The binder covers a surface of a bacterial GDSL-like lipase/acylhydrolase where loops bearing glycine, proline and histidine lie among charged side chains. It is a 67-residue minibinder that meets this surface with its second helix.

Target sequence: MDFLIKENQKVVCIGDSITDCGRRAEFAPFGNGYVKYFNDMLIASYPEKNITVINKGIGGNTIIDLENRWEDDVIYHKPDWLTILIGINDLHHLLRKNMDWQECTDEKFAQRYQDILTRTKKRIKCGIVLLEPFYISTDSSDKWRASVLRELKKYIRVVRKMSEMFDTKIVNLHEIFQKQLRYRDTETFCPEPVHPNTTGHIVIASNLFSVFKK

Starting binder: SEREKLIKKARKMKKEIEKMKKESAEELNKMVKKGLATKKQVQDFIFGFRMLKDEIDRFIEKLRQGR

Predicted complex (target, then binder):
Amino acid sequence: MDFLIKENQKVVCIGDSITDCGRRAEFAPFGNGYVKYFNDMLIASYPEKNITVINKGIGGNTIIDLENRWEDDVIYHKPDWLTILIGINDLHHLLRKNMDWQECTDEKFAQRYQDILTRTKKRIKCGIVLLEPFYISTDSSDKWRASVLRELKKYIRVVRKMSEMFDTKIVNLHEIFQKQLRYRDTETFCPEPVHPNTTGHIVIASNLFSVFKK
Amino acid sequence: SEREKLIKKARKMKKEIEKMKKESAEELNKMVKKGLATKKQVQDFIFGFRMLKDEIDRFIEKLRQGR
């Protein structure tokens, strides 16, 4: 049985606050979220492989922020595997009309996502896993949450299109959380729909880990 | 340097915000149990604190990059 991450390989996990989780401060170097649990699962299952995981999450990031730091935080590291979890802040900037909101449309998100993946494929040989942005709520009675759920579909569609275009692996996180919410309340996974608690982070980590099983 | 001093102040602010978030969440959850607030109201309040911390993180990173 082959695990897709091989001996001495390097995994870079890039994203926003959901990835960051204090990786640059109190919980250095992995944070206290899904990157940490993913690393723990790799060690527990394959201690002999000496796999390196690097957390490159930064709170508040949009895909514009990722694009601006892509050379330093991804290309420089020459990872064997790259995971990307981004988009919920782009969506929120658009809906709240925050700074640069006009650059945060799903069309601009697609353009920039395609640009960073194109640059990655040209510069390094790595496997890529795209994680879908998600929203841990089914509350369609609240107008704000309903608008987030509705707009999120556009950003998920972009991620799925990128996965097809670049032949990547993908984790359908939003669908996964929506299915979990059939059985458990939102509080089981998060104190609010965007930032998971420990259980929500384990949902992410376990599904990410499963991607690497053949 | 003045940039480093500003970054230290921003990090201190993040810690204070995290403390306020935890204390507020505890009190608001008590109010939910008493029927004086809804779970949604607590979730939205907590989200506001997380967004503020995220903006401080973006600010710090731009200062480090000279942007």
């Amino acid at each position: 049985m082959d695990f897709l991450i091989k001996e001495n390989q390097k995994v870079v996990c890039i994203g926003d606050s959901i990835t960051d989780c204090g990786r640059r401060a109190e919980f250095a170097p992995f944070g206290n979220g899904y990157v940490k649990y993913f690393n723990d699962m790799l060690i527990a299952s394959y201690p002999e492989k000496n796999i390196t995981v690097i957390n490159k999450g930064i709170g508040g990031n949009t895909i514009i922020d990722l694009e601006n730091r892509w050379e330093d935080d991804v290309i420089y590291h020459k990872p064997d595997w790259l995971t990307i979890l981004i988009g919920i802040n782009d969506l929120h900037h658009l809906l709240r009309k925050n700074m640069d909101w006009q650059e945060c449309t799903d069309e601009k998100f697609a353009q920039r996502y395609q640009d960073i993946l194109t640059r990655t494929k040209k510069r390094i040989k790595c496997g890529i896993v795209l994680l879908e942005p998600f929203y841990i709520s089914t509350d369609s009675s609240d107008k704000w949450r309903a608008s987030v759920l509705r707009e999120l579909k556009k950003y998920i569609r972009v991620v799925r299109k990128m996965s097809e275009m670049f032949d990547t692996k993908i984790v359908n996180l939003h669908e996964i959380f929506q299915k979990q919410l059939r059985y458990r309340d939102t509080e089981t996974f998060c104190p609010e729909p965007v930032h998971p608690n420990t259980t929500g982070h384990i949902v992410i980590a376990s599904n990410l880990f499963s991607v690497f099983k053949k | 340097s003045e940039r480093e001093k500003l970054i230290k102040k921003a990090r201190k602010m993040k810690k204070e915000i995290e403390k306020m978030k935890k204390e507020s969440a505890e009190e608001l959850n008590k109010m939910v149990k008493k029927g004086l607030a809804t779970k949604k109201q607590v979730q939205d309040f907590i989200f506001g604190f997380r967004m503020l911390k995220d903006e401080i993180d973006r600010f710090i990173e731009k200062l480090r990059q000279g942007r």

All structures and binding effects described here are predicted by computation, not measured. Each mutant is made from the baseline, the best binder up to that point, and mutations always refer to the binder.

## Mutant 1: F47M/R58Q/E61A

Binder Phe47 rests against target His92, Glu192, Val194 and His195, while binder Arg58 and Glu61 form salt bridges with target Asp65 and Arg24, respectively. Against the target, F47M/R58Q/E61A makes for a far worse predicted binder. No reliable pose emerges. Losing an aromatic ring and both charge pairs probably removes too much, though their shares cannot be separated.

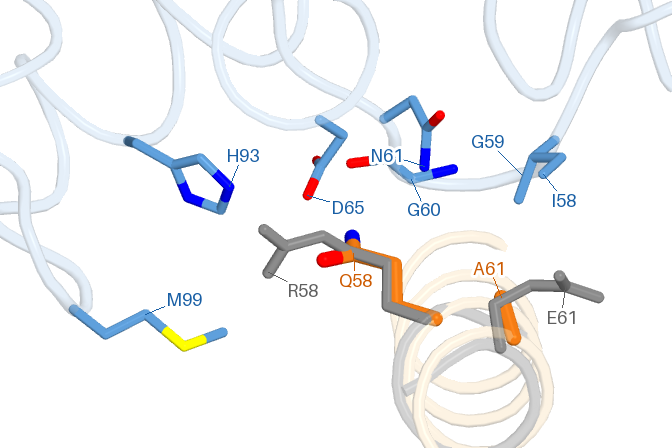
R58Q/E61A overlaid on the earlier pose near target Ile58, Gly60 and Asp65, with old side chains gray, new ones orange and target residues blue. Only one of the repeated predictions is pictured each time, with dashes for its possible hydrogen bonds; the text counts only contacts that most of the models share.

## Mutant 2: K40Q/R67Y

Binder Lys40 pairs with target Asp142 and lies against target Arg145; binder Arg67 grazes target Asn68. The predicted consequence of K40Q/R67Y is greatly weakened binding. The binder cannot be placed with confidence, and the contacts do not reveal which mutation is responsible.

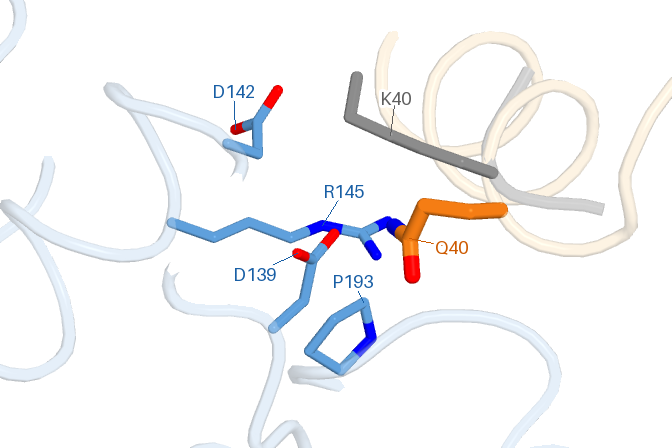
K40Q overlaid on the earlier pose near target Asp139, Asp142 and Arg145.

## Mutant 3: M51F

Binder Met51 has no persistent contact with the target. Relative to the baseline, M51F sharply lowers predicted affinity. The pose becomes uncertain, leaving no contacts to explain the loss.

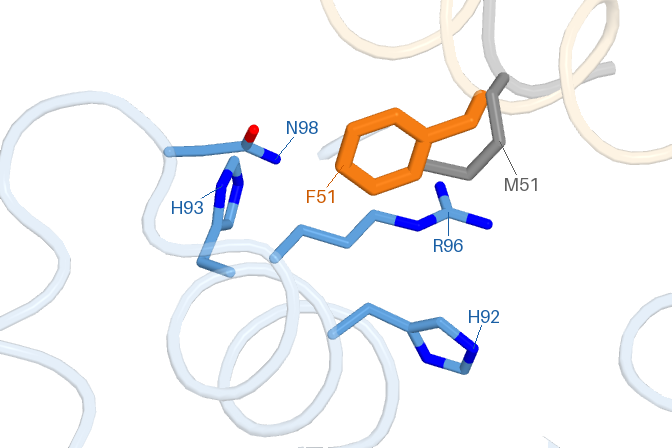
M51F beside target His92, His93, Arg96 and Asn98.

## Mutant 4: D54H

Binder Asp54 hydrogen-bonds to target Ser17 and sits against target Gly59 and Gly60. The binder with D54H is predicted to underperform the baseline by a wide margin. It has no dependable pose; a bulkier, largely neutral ring may fit poorly so near the target backbone.

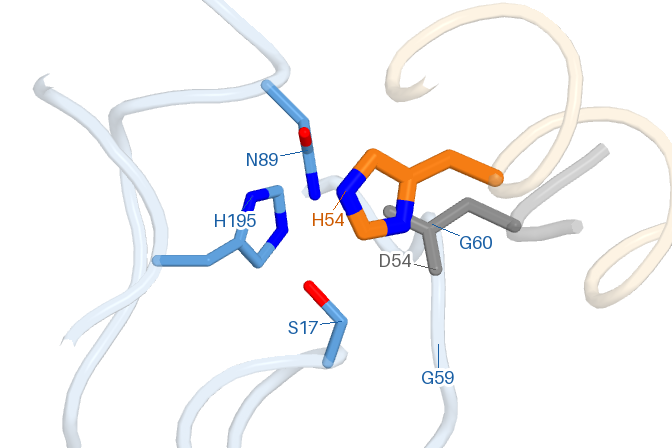
D54H beside target Ser17, Gly59, Gly60 and His195.

## Mutant 5: G48E

Binder Gly48 makes no lasting target contact. Compared with the baseline, G48E is predicted to bind better. Glu48 forms a salt bridge with target Arg96, although binder Gln43 loses touch with target Pro191. The new charge pair probably explains the gain, and replacing glycine may also steady the helix. G48E is carried forward.

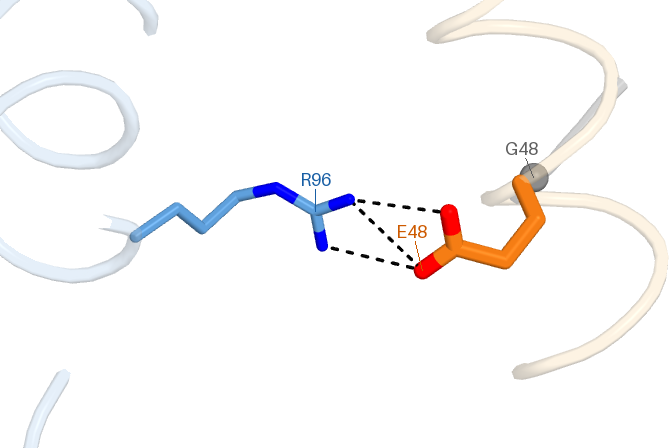
G48E beside target Arg96.

## Mutant 6: D44Y/D54N

Binder Asp44 pairs with target Arg145, and binder Asp54 lies on target Gly59 and Gly60. D44Y/D54N makes for a much worse binder in the prediction. No convincing pose is found, suggesting that at least one of these carboxylates helps anchor the helix.

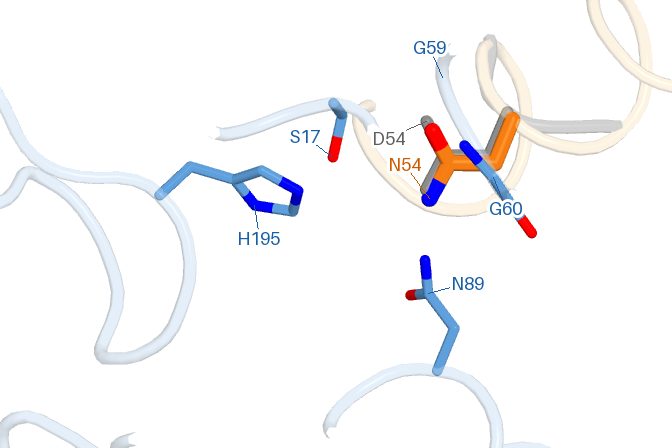
D54N overlaid on the earlier pose near target Ser17, Gly59 and Gly60.

## Mutant 7: K40I/Q65R

Binder Lys40 pairs with target Asp142 but sits near the like charge of target Arg145; binder Gln65 only brushes target Arg69. The computed consequence of K40I/Q65R is strengthened binding. Ile40 keeps the packing without the charge, and Arg65 bridges to target Asp72 and Asp73 while lying against the positive Arg69. Relieved repulsion at position 40, the new salt bridges or both may contribute. Both mutations join the baseline.

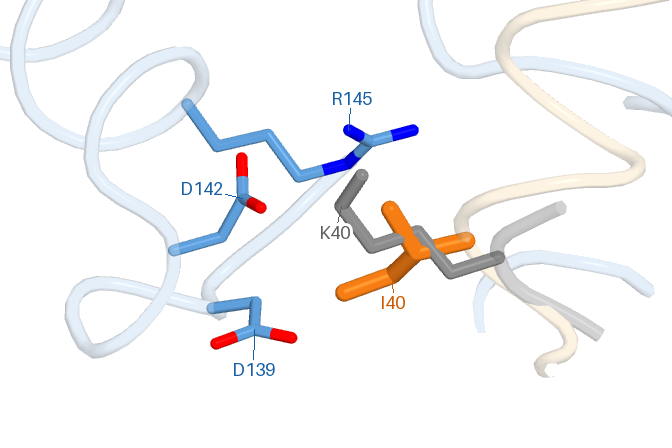
K40I beside target Asp139, Asp142 and Arg145.

## Mutant 8: E48V/R50I/R65Q

Binder Glu48 pairs with target Arg96, binder Arg50 contacts target His195, and binder Arg65 pairs with target Asp72 and Asp73. E48V/R50I/R65Q lowers predicted affinity far below the baseline. Ile50 touches target Glu192 and His195, but the salt bridges at binder positions 48 and 65 vanish, a likely cause of the decline.

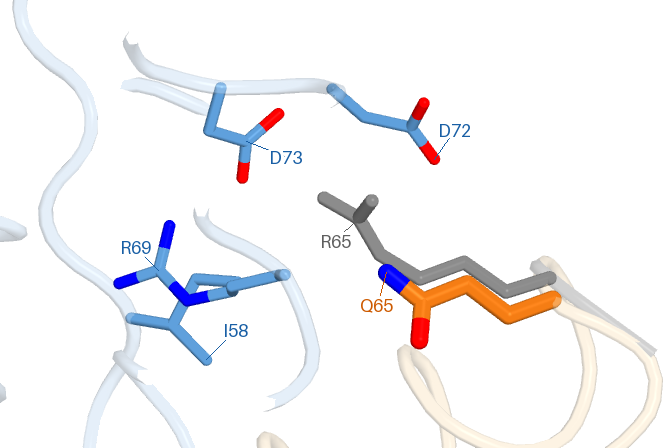
R65Q beside target Arg69, Asp72 and Asp73.

## Mutant 9: F47W/E48D

Binder Phe47 occupies the patch around target His92 and Val194, next to the bridge from binder Glu48 to target Arg96. The F47W/E48D binder is expected to underperform the baseline. Trp47 keeps the same partners, but Asp48 no longer engages Arg96, possibly because it is shorter. Binder Asp54 also loses its hydrogen bond to target Ser17, while binder Lys39 gains contact with target Glu187.

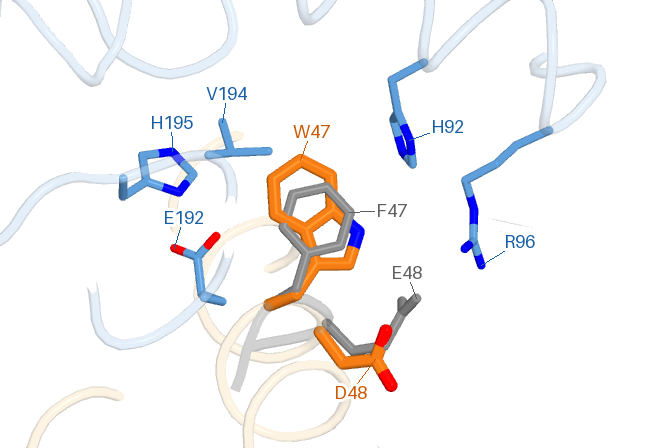
F47W/E48D beside target His92, Arg96, Val194 and His195.

## Mutant 10: Q43L

Binder Gln43 hydrogen-bonds to target Arg145 and rests on target Glu192 and Pro193. Set against the baseline, Q43L gives far worse modelled binding. Leu43 touches only target Pro191, binder Ile40 loses target Asp142 and Arg145, and binder Ile46 loses Pro191. The amide therefore appears to position this whole stretch of helix.

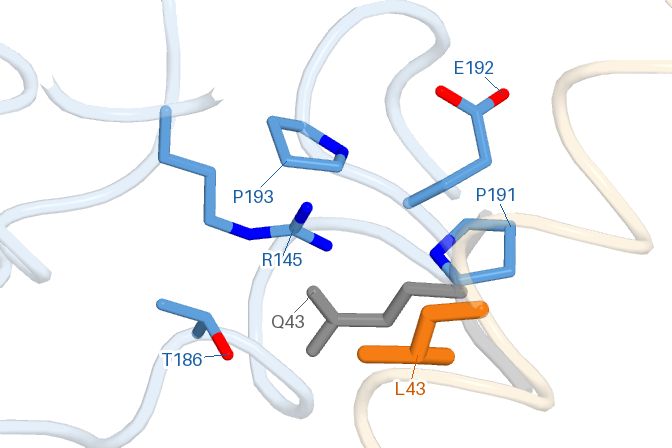
Q43L beside target Arg145, Pro191, Glu192 and Pro193.

## Mutant 11: I40M/R65A/R67M

Binder Ile40 contacts target Asp142 and Arg145. Binder Arg65 pairs with target Asp72 and Asp73, and in this baseline binder Arg67 engages Asp72 and the backbone of target Asn68. I40M/R65A/R67M makes for a worse predicted binder. Met40 additionally reaches target Asp139, but Ala65 and Met67 hold no stable contacts, so the lost charge pairing is the likelier cause.

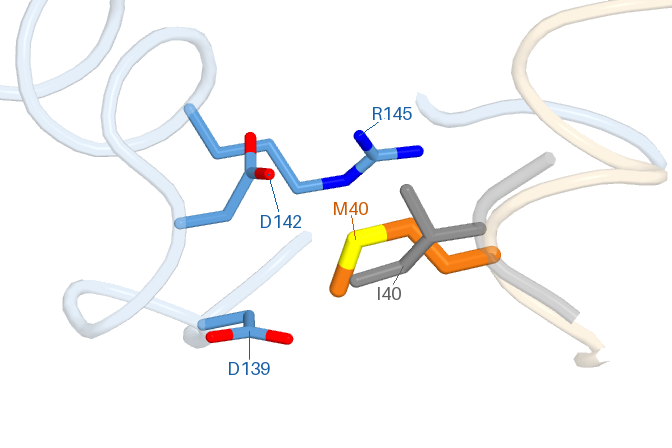
I40M beside target Asp139, Asp142 and Arg145.

## Mutant 12: I40K/R65E

Binder Ile40 lies against target Asp142 and Arg145, and binder Arg65 bridges to target Asp72 and Asp73. The expected consequence of I40K/R65E is much weaker binding. Lys40 regains its bridge to Asp142, whereas Glu65 merely skims target Arg69. A carboxylate at position 65 forfeits the arginine's bridges and may be repelled by the aspartates.

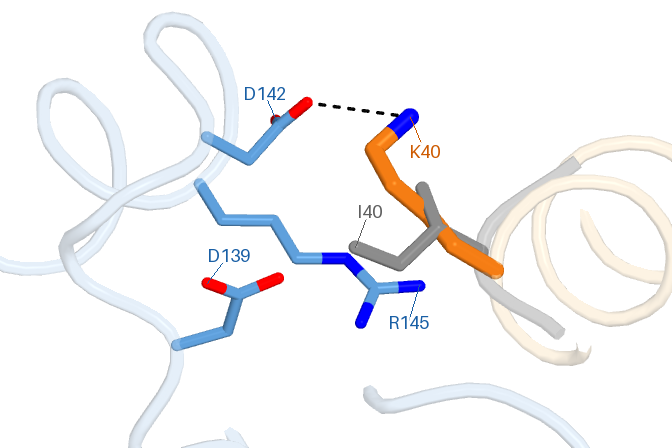
I40K beside target Asp139, Asp142 and Arg145.

## Mutant 13: D44E/I46V/E55L

Binder Asp44 pairs with target Arg145, binder Ile46 covers target Pro191 and Glu192, and binder Glu55 lightly touches target His93 and Asn98. Relative to the baseline, D44E/I46V/E55L lowers computed affinity. Glu44 keeps the salt bridge, Val46 retains only Glu192, and Leu55 has no regular partner. Small losses may add up here.

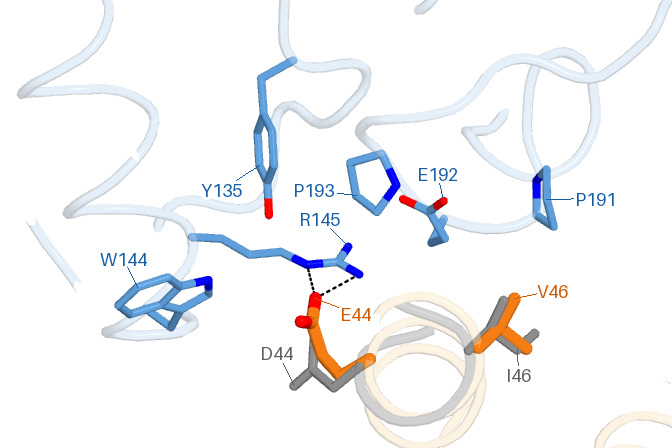
D44E/I46V beside target Arg145, Pro191 and Glu192.

## Mutant 14: D54Q/R67N

Binder Asp54 hydrogen-bonds to target Ser17, and binder Arg67 engages target Asn68 and Asp72. The binder with D54Q/R67N is predicted to fall short of the baseline. Gln54 hydrogen-bonds to the backbone of target Gly60 instead, and Asn67 disengages. Binder Arg50 gains interactions with target Pro191, Glu192 and His195, apparently without offsetting these losses.

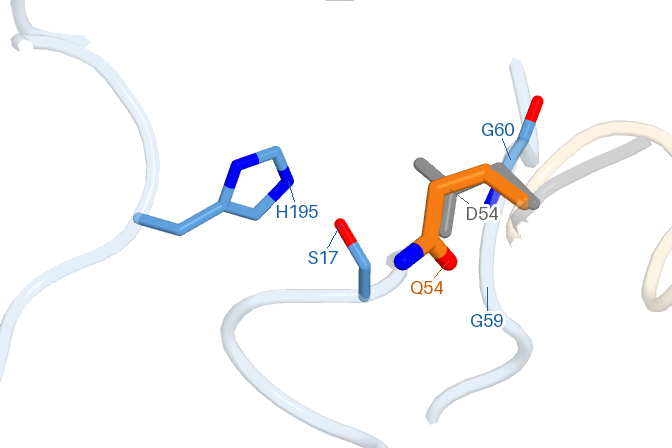
D54Q beside target Ser17, Gly59, Gly60 and His195.

## Mutant 15: F47N/D57Q

Binder Phe47 sits among target His92, Glu192, Val194 and His195; binder Asp57 pairs with target Arg24, close to target Asp20. Compared with the baseline, F47N/D57Q is computed to bind far worse. No trustworthy pose results. A small polar amide probably cannot replace the ring's packing, although the lost salt bridge may also matter.

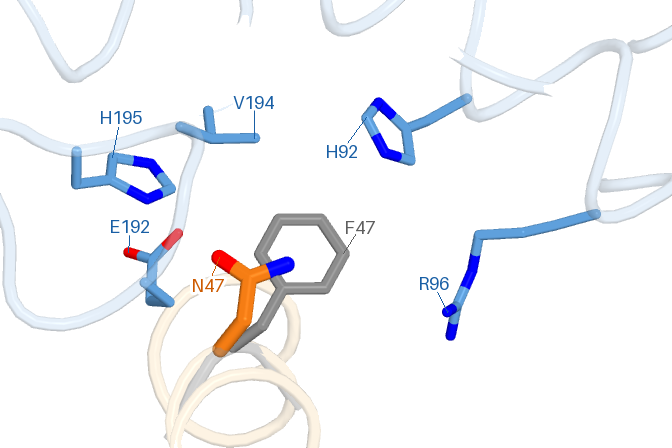
F47N overlaid on the earlier pose near target His92, Glu192, Val194 and His195.

## Mutant 16: M13L

Binder Met13, in the first helix, has no sustained target contact. M13L makes for an essentially unchanged binder in the prediction. Leu13 also stays off the interface, which probably explains the tolerance. The baseline keeps Met13.

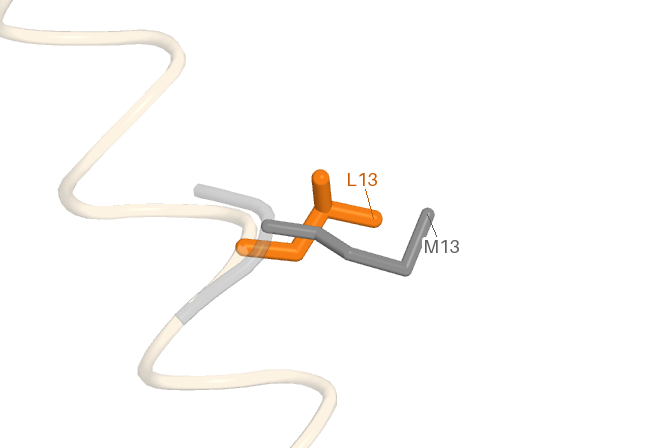
M13L, with no target residue near enough to be drawn.

## Mutant 17: Q43M/E48D/E61Y

Binder Gln43 hydrogen-bonds to target Arg145, while binder Glu48 and Glu61 pair with target Arg96 and Arg24, respectively. The modelled consequence of Q43M/E48D/E61Y is weakened binding. Asp48 keeps its bridge this time. Met43 lies against target Thr186, Glu187 and Glu192, Tyr61 meets target Ile58 and Arg69, and binder Arg65 loses target Arg69 and Asp73. The new packing seems a poor exchange for the polar contacts.

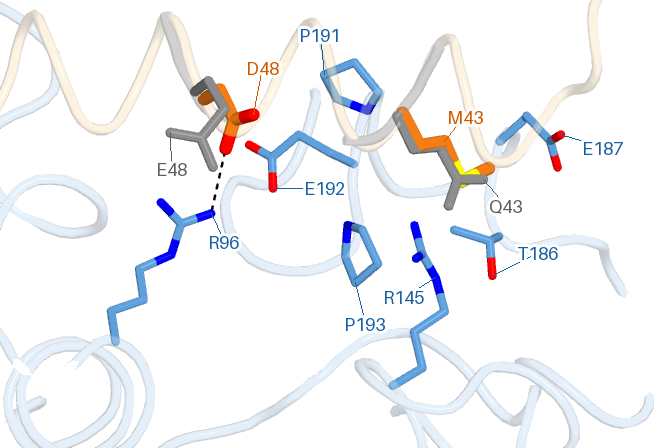
Q43M/E48D beside target Arg96, Arg145, Glu187 and Glu192.

## Mutant 18: A10L/R50N/M51F

Binder Arg50 rests on target His195, while binder Ala10, in the first helix, and Met51 lack stable target contacts. Relative to the baseline, A10L/R50N/M51F raises predicted affinity. Asn50 keeps His195 and hydrogen-bonds to target Glu192, Phe51 lies against target His93 and Arg96, and Leu10 stays off the interface. Binder Asp54 also gains a hydrogen bond to His195.

M51F alone is strongly unfavorable in the starting binder, so its effect appears to depend on context, perhaps on Glu48 or the smaller residue at position 50. No single mutation can be credited, and all three are kept.

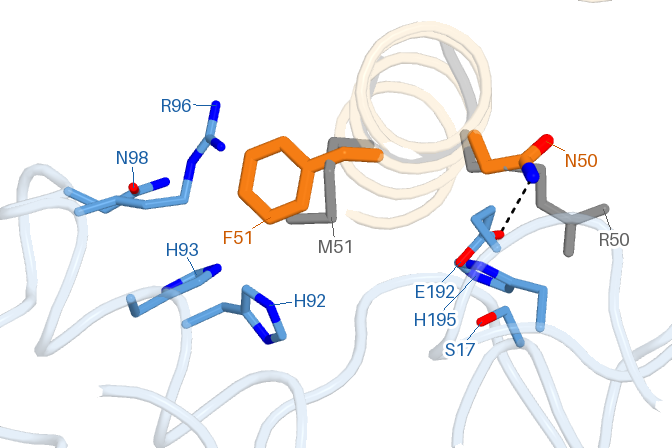
R50N/M51F beside target His93, Arg96, Glu192 and His195.

## Final design and target preferences

The best design is mutant 18, which carries A10L/K40I/G48E/R50N/M51F/Q65R. It is predicted to bind far better than the start, with a confidently modelled interface.

Final binder: SEREKLIKKLRKMKKEIEKMKKESAEELNKMVKKGLATKIQVQDFIFEFNFLKDEIDRFIEKLRRGR

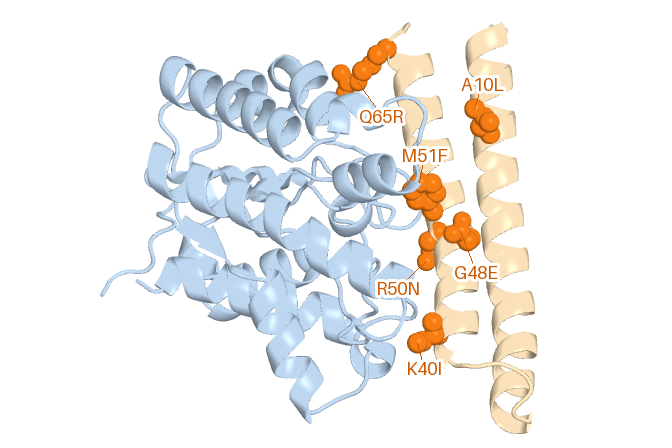
The final complex, with the target pale blue, the binder pale orange and side chains that differ from the start as orange spheres.

The predictions favor a helix with an aromatic center flanked by matched polar groups. At the center, binder Phe47 covers target His92, Glu192, Val194 and His195, supported by binder Ile46 and, in the final combination, Asn50 and Phe51. Single mutations give the clearest evidence for three binder residues: glutamine at 43 to hydrogen-bond with target Arg145, glutamate at 48 to pair with target Arg96, and aspartate at 54 beside target Ser17.

Combined mutations suggest a preference for a nonpolar side chain at binder position 40 and arginine at 65, facing target Asp72 and Asp73. The favored design also retains acids at 44 and 61 for target Arg145 and Arg24, and arginine at 58 for target Asp65 and Asp100.

The predictions disfavor designs that put a nonpolar residue at binder position 43, replace Phe47 or Asp54, shorten or neutralize Glu48, or remove or reverse the positive charge at 65, although most of these changes are tested only alongside others.